How does a protein grip a surface made largely of strand edges and loops? Such a site presents backbone carbonyls and amides among charged and hydrophobic side chains, and any polar group that a binder strips of water needs a new partner. Our target is a thioesterase from Planctomycetia, possibly one domain of a larger protein, and our binder is a nanobody. All structures and binding effects described here are computed predictions, not measurements.

Target: MGFEVDAGGIGEARVSLNCGSHLHNPMQRVHGGAIAALADAAMGIAFGRTLLDNEDFSTIEMKVNYLRPVKDGVITAEASVLERGLRIGFVECTIRNAKGKRVATGTCTCTVISN

Starting nanobody: QVQLVESGGGLVQAGGSLRLSCAASGSISSNYIMGWYRQAPGKQRELVAAILSNDKTDYADSVKGRFTLSRDNAKNTVYLQMNSLKPEDTAVYYCNVRYGGSYWGQGTQVTVSS

Backbone model:
Amino acid sequence: MGFEVDAGGIGEARVSLNCGSHLHNPMQRVHGGAIAALADAAMGIAFGRTLLDNEDFSTIEMKVNYLRPVKDGVITAEASVLERGLRIGFVECTIRNAKGKRVATGTCTCTVISN
Amino acid sequence: QVQLVESGGGLVQAGGSLRLSCAASGSISSNYIMGWYRQAPGKQRELVAAILSNDKTDYADSVKGRFTLSRDNAKNTVYLQMNSLKPEDTAVYYCNVRYGGSYWGQGTQVTVSS
Repeated sequence: MGFEVDAGGIGEARVSLNCGSHLHNPMQRVHGGAIAALADAAMGIAFGRTLLDNEDFSTIEMKVNYLRPVKDGVITAEASVLERGLRIGFVECTIRNAKGKRVATGTCTCTVISN
Repeated sequence: QVQLVESGGGLVQAGGSLRLSCAASGSISSNYIMGWYRQAPGKQRELVAAILSNDKTDYADSVKGRFTLSRDNAKNTVYLQMNSLKPEDTAVYYCNVRYGGSYWGQGTQVTVSS
């Protein structure tokens, strides 16, 4: 499944997934792992956009809350960096369906790696 | 709690300049992201410019070369110098600070007449 990444600013990301492509898997809702992967991608891109040229990062911890089932259609994750310290960052994410309903939320803690 | 005060908006002719300021008060450290967003009627709020405490900056493509973000860390204040203004820059401009949470100002109107 391809994630579509919109252009975004420093410490932000919007990433979409078209769940209609799961017509080849009609016996299941969209798996929680796919929703978590979308959240992780959005939060990682948002945090990566805060890095200086000599920096990299790793995600230490991620939590996802699944709030509404997803069968098909586009879901969109919007991530925002809430804290960007020297060594530690904190990111939040909300995933909404095409009707604007919240289907999941996520948070993560990232560590900055200097080279 | 972080409180934000925007100022400097107003009416200006196309080609003119304005300087917006946003002062943050309350408990804030050096780990923040500050910036400006704008929202025209019927449109979604969009990023204009932002700066991290480490001086990394980002500008929307539509404002690059015309707008300059700067800051005064002693006053916890960011400034947006807007030059060569166009009618499409007309919007409410909101200051945003991300520091343990996301905080928004009440907005300041910028109107660019042709």

Numbering runs sequentially along each chain, without an antibody scheme. Each round makes changes to the best nanobody so far, the current lead, and is compared with it.

Round 1 makes three changes in CDR3: R98G, Y99L and G101D. Arg98 hydrogen-bonds to the backbone of target Ile10 and Gly11 and forms a salt bridge with Glu12, while binder Tyr99 and Gly101 only graze the region around target Leu82. Predicted binding is impaired, and no reliable pose emerges. Losing arginine's polar contacts is a plausible cause, though the three changes cannot be separated.

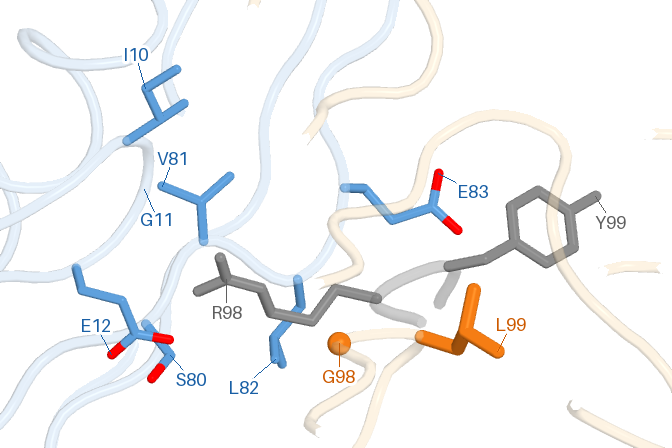
R98G and Y99L near target Ile10 to Glu12 and Ser80 to Glu83, with old side chains gray, new ones orange and target residues blue. Here and below, any dashes link polar atoms that lie close in one sampled model; only those that persist from model to model count as bonds in the text.

Round 2 changes the same arginine and tyrosine with R98Y and Y99F. The computed effect is unfavorable, again without a dependable pose. Tyrosine supplies bulk, but probably cannot replace a positive group that donates several hydrogen bonds.

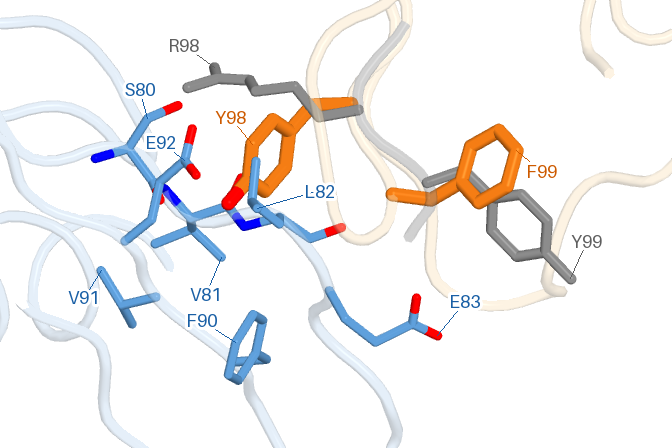
R98Y and Y99F, overlaid on the lead's pose, near target Ser80 to Glu83 and Phe90 to Glu92.

Round 3 tests N31G in CDR1, where Asn31 hydrogen-bonds to target Glu83 and rests against it and Gly85. Modelled engagement improves greatly, and this becomes the current lead. Gly31 forms a backbone-to-backbone hydrogen bond with target Arg84. With no side chain and more backbone freedom, glycine probably lets the loop fit more closely.

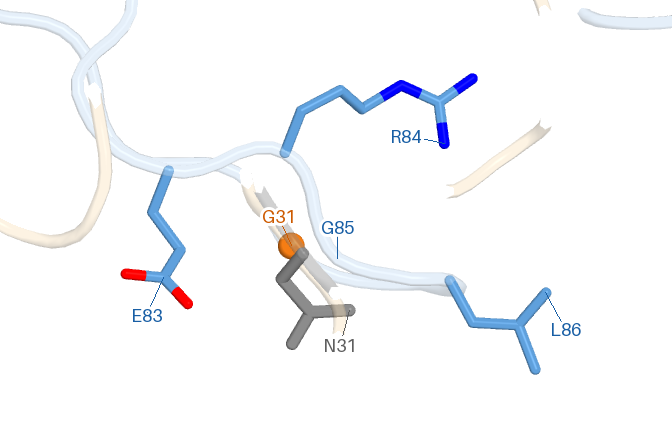
N31G beside target Glu83, Arg84, Gly85 and Leu86.

Round 4 combines G31N, R98K and Y99D. In the current lead, Gly31 pairs with target Arg84 and Tyr99 with Leu82, backbone to backbone. Binder Arg98 still bonds to Ile10 and Gly11, but now contacts Ser80 and Leu82 in place of Glu12. Predicted affinity falls sharply, and the pose is uncertain. Undoing the glycine change probably contributes, so we cannot judge lysine alone.

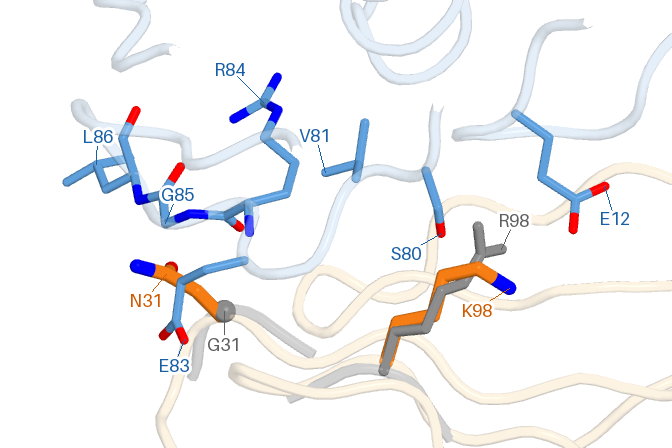
R98K and G31N, overlaid on the lead's pose, near target Glu12, Ser80 and Glu83 to Leu86.

Round 5 brings L52I and S53L to CDR2. Binder Leu52 sits against target Ile10, Thr50 and Arg84, and Ser53 just brushes Arg84. The pair is expected to lower affinity greatly, and no clear pose is found. Leucine at 53 might crowd the target loop, or isoleucine's branching might fit poorly at 52.

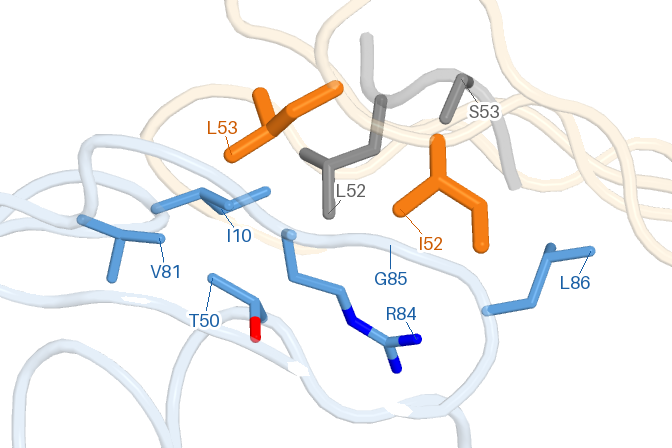
L52I and S53L near target Ile10, Thr50 and Arg84 to Leu86.

Round 6 makes G31H, N54D and R98F. Gly31 and Arg98 hold the contacts described in round 4, and Asn54 leans on the target's Leu52. Predicted binding is severely impaired, with no trustworthy pose. Histidine may crowd CDR1, and phenylalanine's side chain cannot donate arginine's hydrogen bonds, but neither effect is isolated.

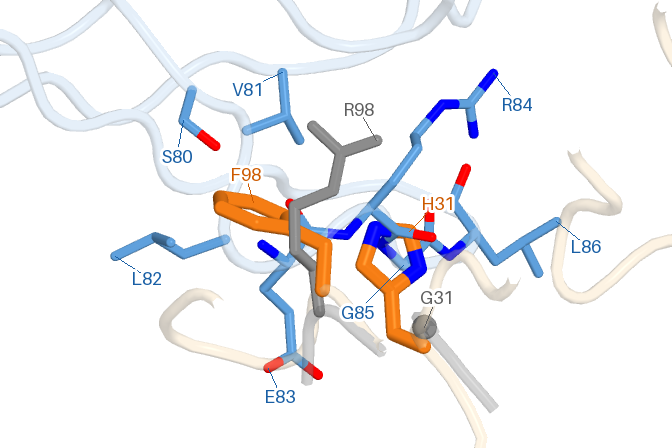
R98F and G31H, overlaid on the lead's pose, along target Ser80 to Leu86.

Round 7 joins L52I with Y99S and S102N. Binder Leu52 contacts target Ile10, Thr50 and Arg84; Tyr99 pairs with the Leu82 backbone and lies against Glu83; Ser102 grazes Leu82. The computed effect is favorable, and all three changes enter the current lead. Ile52 keeps the same partners, Ser99 keeps the backbone bond, and Asn102 lightly touches target Ser80, Leu82 and Glu92. Binder Ser29 and the Gly31 backbone gain hydrogen bonds to Glu83, which may explain the gain, though no single change can claim it. Since isoleucine is tolerated here, S53L becomes the likelier problem in round 5.

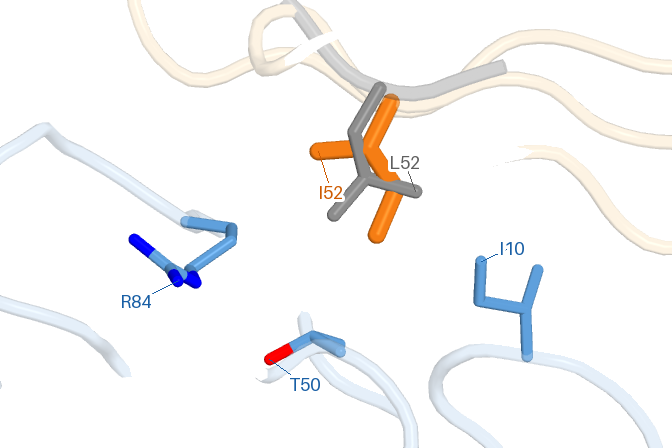
L52I among target Ile10, Thr50 and Arg84.

Round 8 tries G31D, K56E and R98S. Gly31 bonds to target Glu83 and Arg84, and Arg98 bridges the Ile10 loop and Ser80. Lys56 lies across target Ile10, Thr50 and Leu52 while bonding to the backbone of Arg49 and Leu51. Modelled engagement drops steeply, leaving no credible pose. Glutamate cannot donate to backbone carbonyls as lysine does, and aspartate near Glu83 may add repulsion.

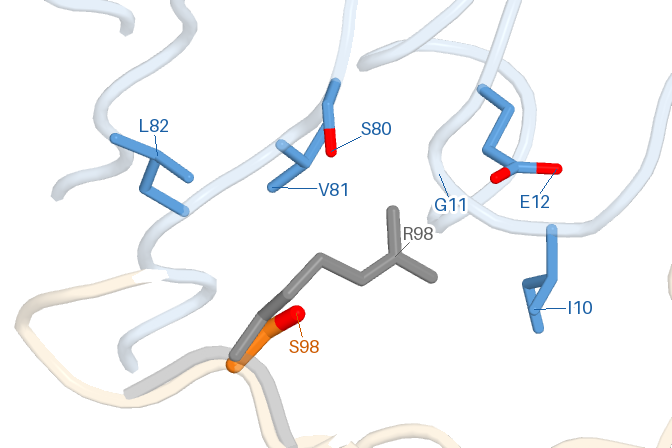
R98S, overlaid on the lead's pose, near target Ile10 to Glu12 and Ser80 to Leu82.

Round 9 makes S29Y, D58L and G100S. Ser29 hydrogen-bonds to target Glu83, Asp58 to the Ile10 backbone, and Gly100 uses its own backbone to bind Leu82 and Glu83. Predicted affinity goes far down, and the pose is unresolved. Leucine removes a hydrogen-bonding side chain, while the other two changes add bulk that could obstruct close polar contacts.

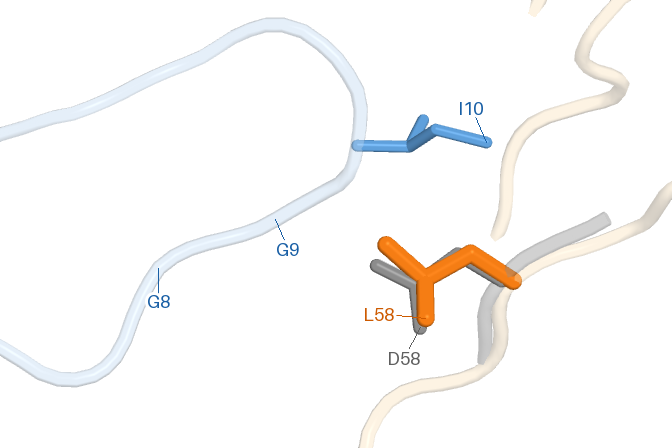
D58L, overlaid on the lead's pose, beside target Gly8, Gly9 and Ile10.

Round 10 tests N54G alone. Asn54 now bonds to the backbone of target Thr50 as well as touching target Leu52. The change is expected to lower affinity. Gly54 makes no lasting contact, and binder Ile52 loses its contact with Arg84. This position apparently needs a side chain to reach the target.

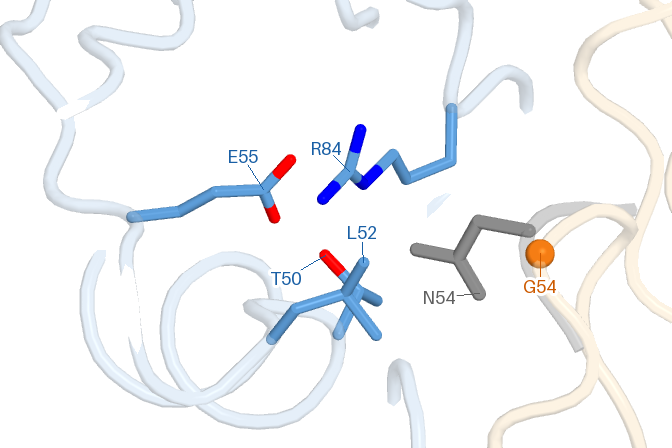
N54G near target Thr50, Leu52, Glu55 and Arg84.

Round 11 applies K56H to the lysine that bonds to the backbone of target Arg49 and Leu51. Predicted binding is impaired. His56 keeps the packing on target Ile10, Thr50 and Leu52, but trades those bonds for one to the Thr50 backbone. Binder Arg98 and Ser99 also lose their contacts with Leu82. The shorter, stiffer histidine may shift the whole nanobody in finding a partner.

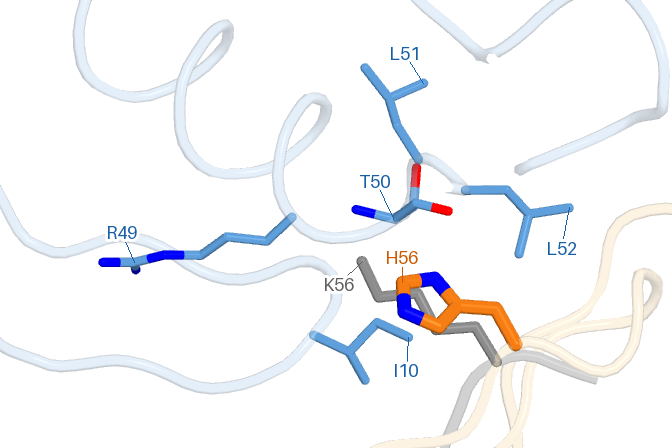
K56H against target Ile10 and Arg49 to Leu52.

Round 12 pairs N54Q with D55G. Asn54 contacts target Thr50 and Leu52, while Asp55 has no stable partner. The computed effect is favorable, and both changes pass into the current lead. Gln54 packs against target Leu52 and Arg84 and bonds to the backbone of Arg84 and Gly85; Gly55 stays free. Binder Ile52 lets go of Arg84, Lys56 of Thr50, and Arg98 of Ile10. Glutamine's extra methylene plausibly provides the new reach, though glycine may help by relaxing the turn.

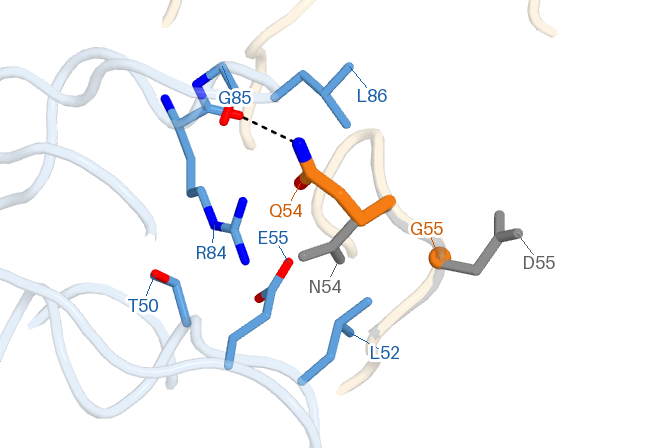
N54Q and D55G near target Thr50, Leu52 and Arg84 to Leu86.

Round 13 tests A50D, at a binder alanine that only skims target Ile10. Modelled engagement is greatly reduced. Asp50 packs on Ile10 and bonds to its backbone, but binder Asp58 loses its own bond there, and Arg98 and Ser99 lose contact with Leu82. The two aspartates probably compete, and burying another charge may be costly. A new hydrogen bond need not be a net gain.

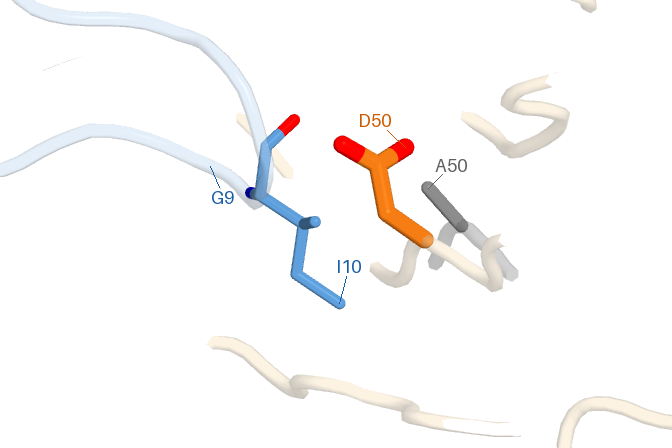
A50D beside target Gly9 and Ile10.

Round 14 makes D58Y and R98D. Asp58 holds target Ile10, while Arg98 bonds to Gly11 and Ser80 and lies on Leu82. Predicted affinity falls heavily, with no convincing pose. Both sets of hydrogen bonds are at risk, and a negative charge at 98 may repel target Glu12.

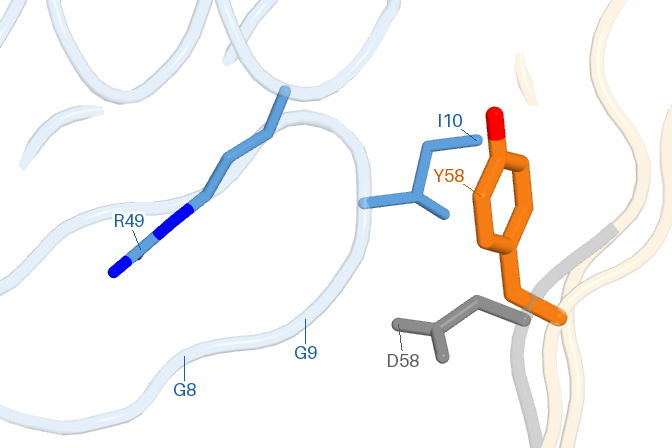
D58Y, overlaid on the lead's pose, near target Gly8 to Ile10 and Arg49.

Round 15 combines I33S and Q54Y. Ile33 rests on target Val81, and Gln54 links target Leu52 with Arg84 and Gly85. The pair is expected to lower affinity greatly. Ser33 makes no persistent contact, while Tyr54 leaves Leu52, lies along Arg84 to Leu86 and bonds to the Leu86 backbone. Binder Arg98 swaps Ser80 for a salt bridge with Glu12. The lost hydrophobic contact, the relocated side chain at 54, or both could be responsible.

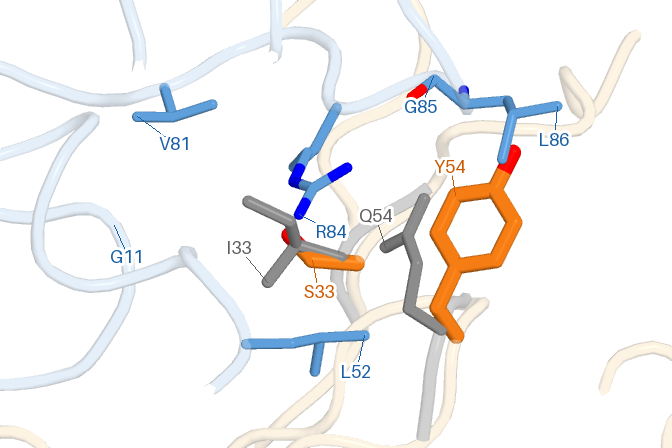
Q54Y and I33S near target Leu52, Val81 and Arg84 to Leu86.

Round 16 tests G31R, replacing the glycine whose backbone bonds to target Glu83 and Arg84. Predicted binding is impaired. Arg31 keeps the Arg84 bond and packs along Glu83 to Gly85, and binder Ser53 gains a bond to the Arg84 backbone, but position 31 loses its bond to Glu83. The contacts alone do not settle the cause, although the result fits a loop that sits best without a side chain here.

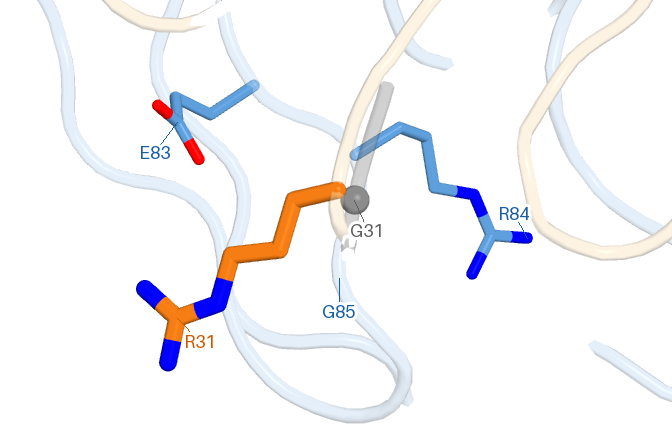
G31R beside target Glu83, Arg84 and Gly85.

The best design overall is the lead from round 12, carrying N31G, L52I, N54Q, D55G, Y99S and S102N. It is predicted to bind far better than the starting nanobody, and its interface is modelled with confidence.

Final nanobody: QVQLVESGGGLVQAGGSLRLSCAASGSISSGYIMGWYRQAPGKQRELVAAIISQGKTDYADSVKGRFTLSRDNAKNTVYLQMNSLKPEDTAVYYCNVRSGGNYWGQGTQVTVSS

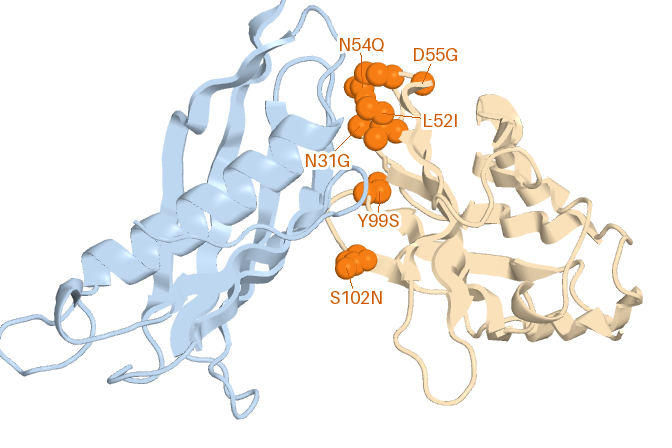
The final complex, with the target pale blue, the binder pale orange and side chains that differ from the start as orange spheres.

What does this target want? The predictions favor close backbone pairing along its Leu82 to Arg84 stretch, supplied by binder positions 31, 99 and 100, with glycine at 31 the clearest single gain. They also favor long, flexible hydrogen-bond donors: glutamine at 54 (tested together with Gly55), lysine at 56 and arginine at 98. Every variant lacking Arg98 fares worse, though each carries other changes too.

Around these contacts, the best model keeps aliphatic side chains at binder 33 and 52 against target Val81, Ile10 and Thr50. Binder Asp58 bonds to target Ile10, and Ser29 to Glu83. Framework Tyr37 and Leu47 meet target Glu12 and Gly9, but remain untested.

The predictions argue against asparagine or arginine at 31, glycine at 54, histidine at 56 and aspartate at 50, and less directly against bulk at 53. Above all, they favor added contacts that leave the existing backbone hydrogen bonds along that stretch in place.